# Designing an antibody Fv against ribosomal protein eL18

The target is the large ribosomal subunit protein eL18 from Candidatus Thermoplasmatota.

Target sequence: MKKSNPQITELIDYLYESAEKHGADIWKAVAKKLEKPSRNWAEVNVEKIAKHLNEGETALVTGKVLGDGIASKMEVAAINFSEQARKKIEEAGGKCYSLREIVDKNPKGKGIRIIGG

Starting Fv, with heavy chain (HC) and light chain (LC) each numbered sequentially: VH: EVQLQESGPSLVKPSQTLSLTCSVTGDRINLYKWSWIRKFPGNKLEYMGYIWSDGVIYYHPSLKSRISITRDTSKNQYYLQLNSVTTEDTATYYCASRSGSVWGAGTTVTVSS VL: DIVLTQSPATLSVTPGDSVSLSCRASQSVENFLHWYQQKSHESPRLLIKYAKRLVSGIPSRFSGSGSGTDFTLSINSVETEDFGMYFCQQRNKKPSTFGGGTKLEIK

Computed backbone of the complex, before any changes:
Amino acid sequence: MKKSNPQITELIDYLYESAEKHGADIWKAVAKKLEKPSRNWAEVNVEKIAKHLNEGETALVTGKVLGDGIASKMEVAAINFSEQARKKIEEAGGKCYSLREIVDKNPKGKGIRIIGG
Amino acid sequence: EVQLQESGPSLVKPSQTLSLTCSVTGDRINLYKWSWIRKFPGNKLEYMGYIWSDGVIYYHPSLKSRISITRDTSKNQYYLQLNSVTTEDTATYYCASRSGSVWGAGTTVTVSS
Amino acid sequence: DIVLTQSPATLSVTPGDSVSLSCRASQSVENFLHWYQQKSHESPRLLIKYAKRLVSGIPSRFSGSGSGTDFTLSINSVETEDFGMYFCQQRNKKPSTFGGGTKLEIK
Repeated sequence: MKKSNPQITELIDYLYESAEKHGADIWKAVAKKLEKPSRNWAEVNVEKIAKHLNEGETALVTGKVLGDGIASKMEVAAINFSEQARKKIEEAGGKCYSLREIVDKNPKGKGIRIIGG
Repeated sequence: EVQLQESGPSLVKPSQTLSLTCSVTGDRINLYKWSWIRKFPGNKLEYMGYIWSDGVIYYHPSLKSRISITRDTSKNQYYLQLNSVTTEDTATYYCASRSGSVWGAGTTVTVSS
Repeated sequence: DIVLTQSPATLSVTPGDSVSLSCRASQSVENFLHWYQQKSHESPRLLIKYAKRLVSGIPSRFSGSGSGTDFTLSINSVETEDFGMYFCQQRNKKPSTFGGGTKLEIK
């Protein structure tokens, strides 16, 4: 199946290249999840992230973060955030990252937990 | 549009050093991965190694004692040195961007007395 | 090193035929398998990356399939400009390796 969005195919390529460059298999795993049709990508509410995330970890959602429930002080990387999700995370003292941003800040992927739907 | 062009000698004597230059236009070499690949007589391809924009290097294990890949970002060029060549190093040498997305035209190097 | 075995070594066809070129890996390369075309006196041209993804600008008659150890490049209705050499490359494990090639020629 061919991806028609060049921004997504460029991100997938960036993730594969970053996995090779840094010896970090997590980026390869993330890239493989994004190769699925976008309708099959994760959609995860902030409350689920807060419940599954251990202290010191960064959440990575291979899809969209939604704003239902209570957020905590957490760092979350995703393809997209709803306005409500971003607001709740930031108001709780957390941070929202794009996938490219989190690869650049944490190239070896230490302390990252992938959270699915 | 990225373009790559190899330059250097077409004939090198055994035991000497082969030195090639890849000149890049249409992109900055301080981005991405830049590779050297060679094609032997008989159509066998060998991935020789690469240099990343931040200086991370990889060399094929069989070449590791003899190969050097370097860059000069001010000239937008990167280089191949292969020491102590033998006739088995006779090949067409290519530089390539992103491990094969864009290739230079290639330069044929013969190693002989 | 991962060995890639391409078959057949030579494939003679008439324009309009549909063909399949095989690449088999000695161990799994997952989807890190790429296909190149090289015509006489030209540099290699990337056709397919990551087993199945058609490169921008490559005609849609080219397609790739497979994962793991068995891969196929398919050309639907071969055109005269398609004759030449085809190589597969794996990038799953270092050193990256290439297959020996398949020559596609007119008959």

All structures and binding outcomes described here are computed, and none has been measured.

## 1. HC K33->F and LC R53->Y

Combining HC K33->F with LC R53->Y sharply decreases predicted affinity relative to the start. HC K33 originally forms a salt bridge with target E20, and LC R53 with target D13 and E35. The variant has no reliable pose, but replacing both positive charges with aromatic rings plausibly leaves these acidic residues without partners.

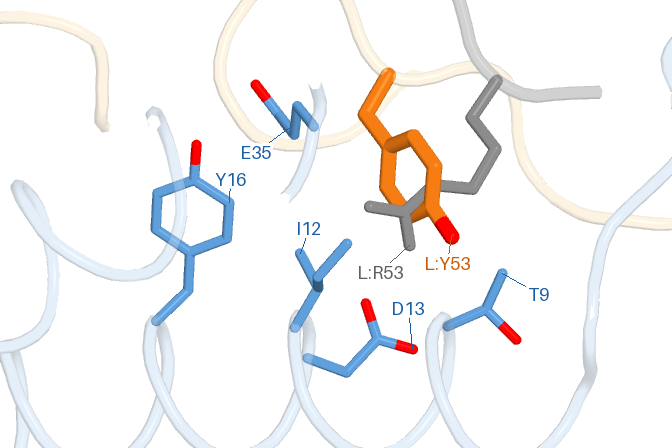
LC R53->Y near target D13, Y16 and E35, with the old side chain gray, the new one orange and target residues blue. The close-ups each come from a single predicted structure, whose polar contacts are dashed; the text goes by what most predictions agree on, which may be fewer bonds.

## 2. HC Y50->E, LC E30->Q and LC L54->Y

With HC Y50->E, LC E30->Q and LC L54->Y, predicted affinity decreases, and the Fv cannot be placed confidently. Glutamine lacks the charge that pairs LC E30 with target K28 and K32, while glutamate at HC 50 may repel target E20, which the tyrosine grazes. LC L54 has no stable contact to lose. The individual effects cannot be separated.

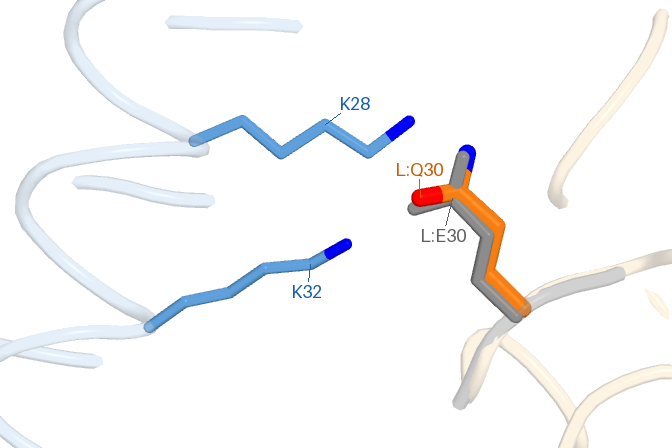
LC E30->Q beside target K28 and K32, with the variant superimposed on the earlier pose.

## 3. HC S53->H, LC N31->D and LC R91->K

The changes HC S53->H, LC N31->D and LC R91->K leave predicted affinity essentially unchanged. LC 31 loses its hydrogen bond to target Y16, LC 91 gains a marginal contact with target E17, and HC 53 stays unengaged. The hydrogen bond may be dispensable, or its loss offset. The starting Fv is retained.

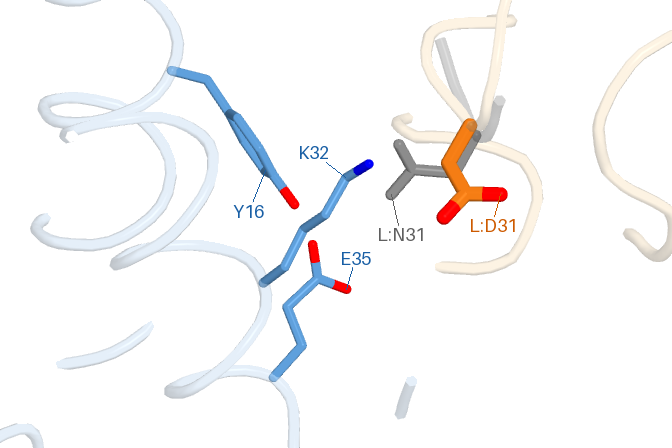
LC N31->D with target Y16, K32 and E35.

## 4. HC Y32->R

HC Y32->R alone produces a large decrease in predicted affinity. The tyrosine, in CDR-H1, has no persistent target contact, and the variant yields no trustworthy pose, so the contacts offer no explanation.

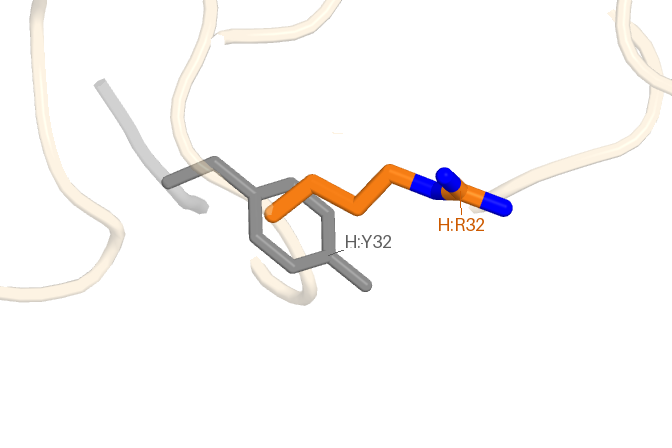
HC Y32->R, with no target residue near enough to draw.

## 5. HC Y50->V, LC Y50->G and LC L54->A

Predicted affinity decreases when HC Y50->V, LC Y50->G and LC L54->A are made together. In the starting Fv, LC Y50 rests against target Y16, HC Y50 brushes target E20 and LC L54 is unengaged. Glycine cannot supply that aromatic packing, a possible cause, although the variant's pose is too uncertain to confirm it.

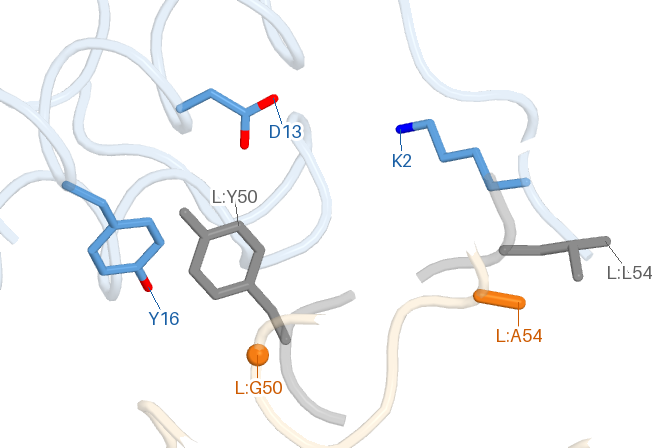
LC Y50->G and LC L54->A with target K2, D13 and Y16.

## 6. HC L31->F and HC R98->I

Pairing HC L31->F with HC R98->I increases predicted affinity, making this the best design so far. Neither residue at HC 31 engages the target. HC 98, in CDR-H3, gives up a faint contact with target E17, and the salt bridge from HC K33 to target E20 also disappears. These losses do not account for the improvement.

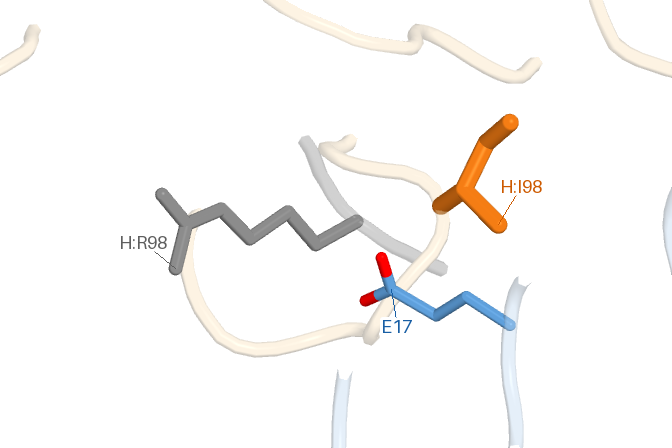
HC R98->I near target E17.

## 7. LC F32->L

Adding LC F32->L to design 6 greatly increases predicted affinity, and the change is kept. Like the phenylalanine, this CDR-L1 leucine lies against target Y16 and K28. Elsewhere, HC Y50 gains a hydrogen bond to target E20, and LC E30 now packs against target K28. A smaller, more flexible hydrophobic side chain may let both chains settle more closely onto the target's helices.

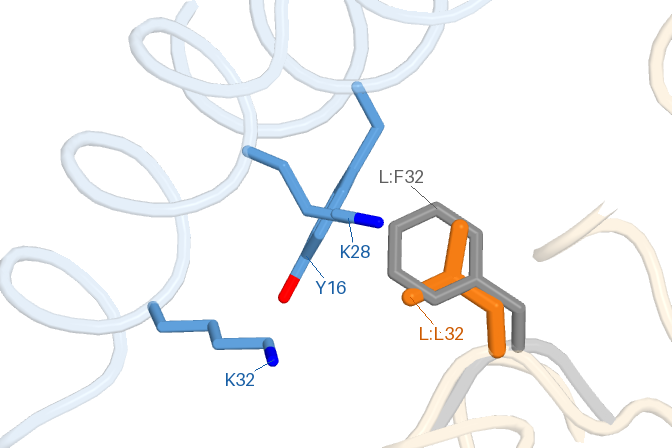
LC F32->L with target Y16, K28 and K32.

## 8. HC Y32->R, HC V56->F and HC S99->G

Together, HC Y32->R, HC V56->F and HC S99->G increase predicted affinity over design 7, and all are carried forward. HC F56 covers target K21 as the valine did, offering a broader face to the lysine's aliphatic stem. HC 99 loses a glancing contact with target E17. HC W52 extends its packing to target Y14 and S18, while LC E30 loses its packing against target K28.

HC R32 makes no lasting contact. The same change was costly in design 4, so either its effect depends on context or its companions outweigh it.

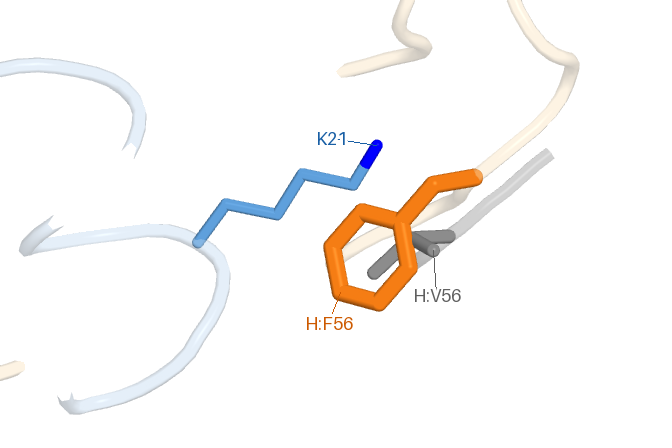
HC V56->F beside target K21.

## 9. LC R91->I

LC R91->I decreases predicted affinity relative to design 8. By now this CDR-L3 arginine forms a salt bridge with target E20, which isoleucine only skims. LC K94 takes over the pairing, but HC W52 loses target Y14 and S18. A positive charge at LC 91 may therefore help to position the interface, consistent with the tolerated lysine in design 3.

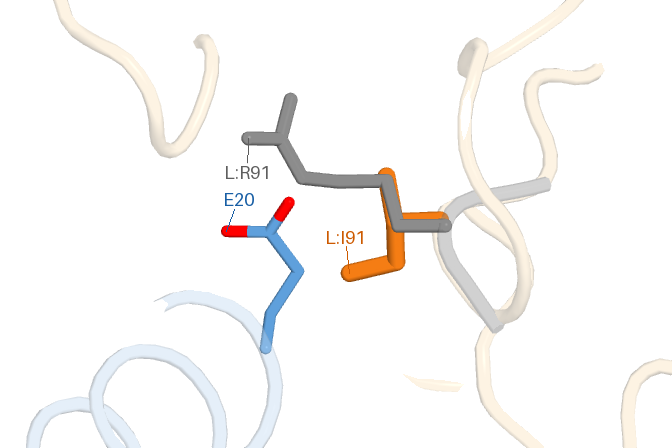
LC R91->I beside target E20.

## 10. HC W34->P, HC F56->Y and LC V55->M

An increase in predicted affinity follows HC W34->P, HC F56->Y and LC V55->M, and this becomes the best design so far. HC Y56 preserves the packing against target K21 while adding a hydroxyl suited to a polar surface. HC 34 and LC 55 have no consistent target contact before or after. They might influence loop shape, but the contacts leave the gain unexplained.

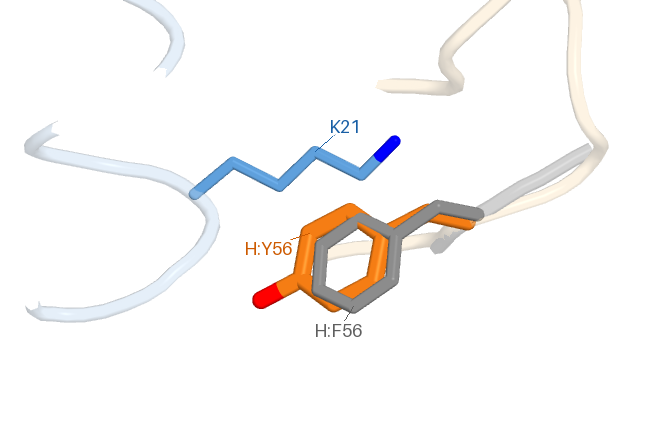
HC F56->Y beside target K21.

## 11. HC K33->Q, LC R53->K and LC L54->Y

Applied to design 10, HC K33->Q, LC R53->K and LC L54->Y decrease predicted affinity. HC 33 loses its salt bridge, now with target E17. LC 53 trades its bridges to target D13 and E35 for a hydrogen bond to target T9, suggesting that lysine cannot span the two acids as arginine's guanidinium group does. LC 54 shifts a fleeting contact from target M1 to K2.

HC R32 steps in to pair with target E17, and LC Y50 hydrogen-bonds to target D13. These gains apparently fall short, as HC Y50 also loses packing against target E20, and HC W52 against target Y14 and S18.

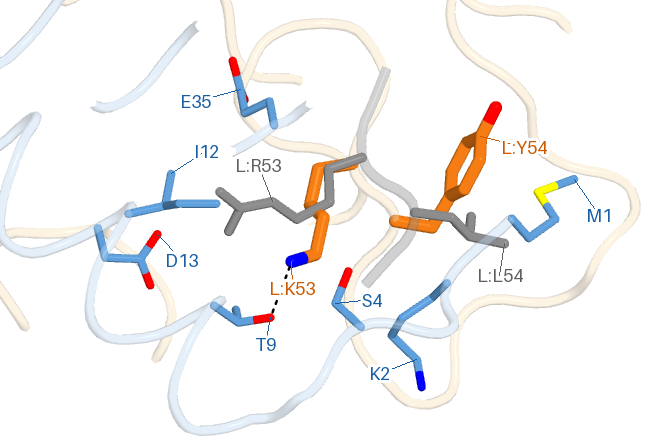
LC R53->K and LC L54->Y with target residues including T9, D13 and E35.

## 12. HC R32->M, HC Y50->L and LC Y50->Q

Predicted affinity decreases from design 10 with HC R32->M, HC Y50->L and LC Y50->Q. Lacking a hydroxyl, HC L50 cannot hydrogen-bond to target E20 and scarcely reaches it. LC Q50 still lies against target Y16, and HC 32 remains unengaged. Although LC N31 gains a hydrogen bond to target E35, HC W52 loses target Y14 and S18, and HC Y56 loses target K21. The losses thus cluster in CDR-H2.

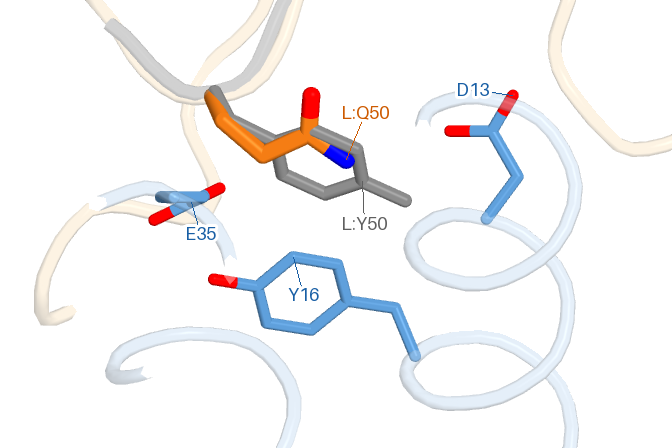
LC Y50->Q with target D13, Y16 and E35.

## 13. HC F31->L, HC R32->Y and HC G99->S

Restoring three starting residues through HC F31->L, HC R32->Y and HC G99->S decreases predicted affinity against design 10. HC 31 and HC 32 stay clear of the target, and HC 99 grazes target E17 either way. The neighbouring HC I98, however, stops packing against that glutamate, which hints at a shift in CDR-H3.

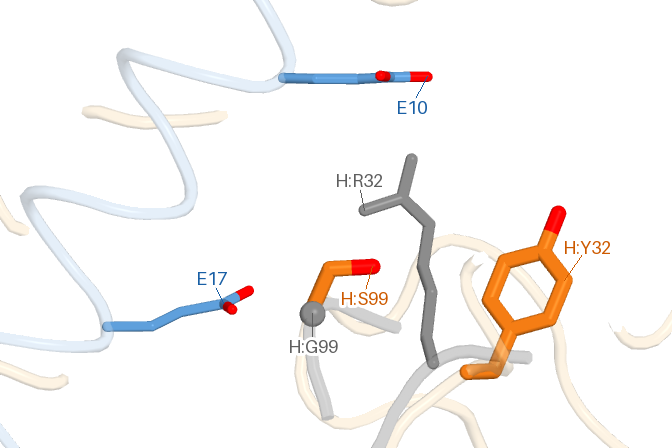
HC G99->S and HC R32->Y with target E10 and E17.

## 14. HC R28->L, HC S53->T and HC Y56->V

The combination of HC R28->L, HC S53->T and HC Y56->V decreases predicted affinity compared with design 10. HC 28 and HC 53 form no stable contacts, and HC V56 still meets target K21. Yet HC Y50 loses packing against target E20, and HC W52 against target Y14 and S18. As in design 8, a ring at HC 56 may support its neighbours, though neither comparison isolates it.

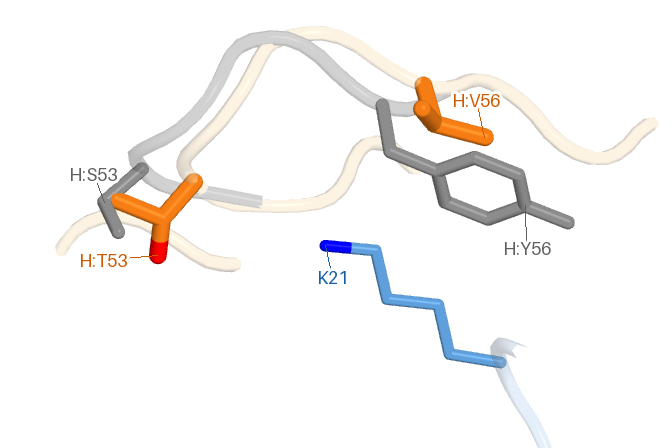
HC Y56->V and HC S53->T with target K21.

## 15. HC G99->A

On its own, HC G99->A decreases predicted affinity relative to design 10. The marginal contact with target E17 persists, but HC Y50 no longer packs against target E20, nor HC W52 against target Y14 and S18. Since one methyl group suffices, glycine probably provides space or a backbone conformation that the fit requires, in keeping with the serine in design 13.

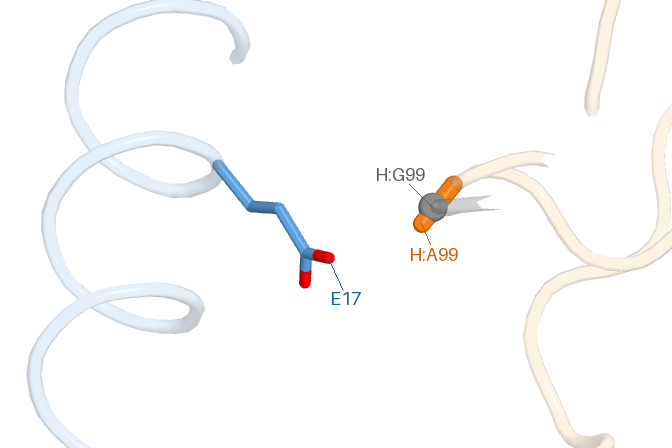
HC G99->A near target E17.

## What eL18 wants from a binder

Design 10 is the best overall, with a confidently modelled interface and much higher predicted affinity than the start. It carries HC L31->F, Y32->R, W34->P, V56->Y, R98->I and S99->G, together with LC F32->L and V55->M.

Final sequence: VH: EVQLQESGPSLVKPSQTLSLTCSVTGDRINFRKPSWIRKFPGNKLEYMGYIWSDGYIYYHPSLKSRISITRDTSKNQYYLQLNSVTTEDTATYYCASIGGSVWGAGTTVTVSS VL: DIVLTQSPATLSVTPGDSVSLSCRASQSVENLLHWYQQKSHESPRLLIKYAKRLMSGIPSRFSGSGSGTDFTLSINSVETEDFGMYFCQQRNKKPSTFGGGTKLEIK

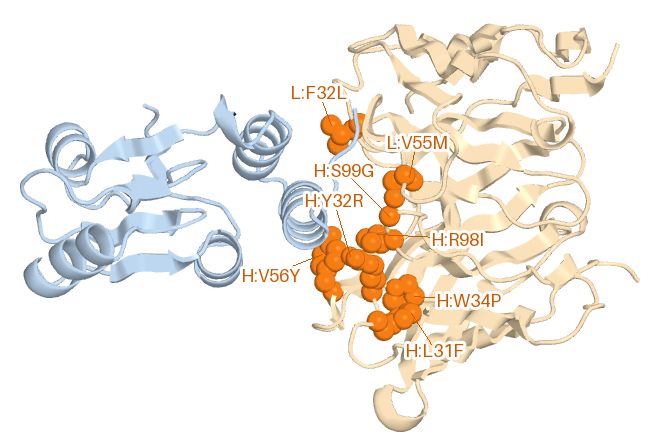
The final complex, with the target pale blue, the Fv pale orange and side chains that differ from the start as orange spheres.

The predictions favor complementary charges across this largely helical site. Target D13 pairs with LC K49 and LC R53, the latter also reaching target E35. Target E17 pairs with HC K33, and target E20 with LC R91. In the other direction, HC D54 meets target K21, and LC E30 meets target K28 and K32.

Between these charges, the favored design packs LC L32 and LC Y50 against target Y16, spreads HC W52 across target Y14, E17, S18 and K21, and rests HC Y56 on target K21. HC Y50 supplies a hydrogen bond to target E20, and HC I98 lies against target E17.

Single changes give the firmest guidance, favoring leucine over phenylalanine at LC 32, arginine over isoleucine at LC 91 and glycine over alanine at HC 99. Grouped changes argue more tentatively against neutralizing HC K33 or LC E30, replacing LC R53 even with lysine, or removing the rings at HC 50, HC 56 and LC 50.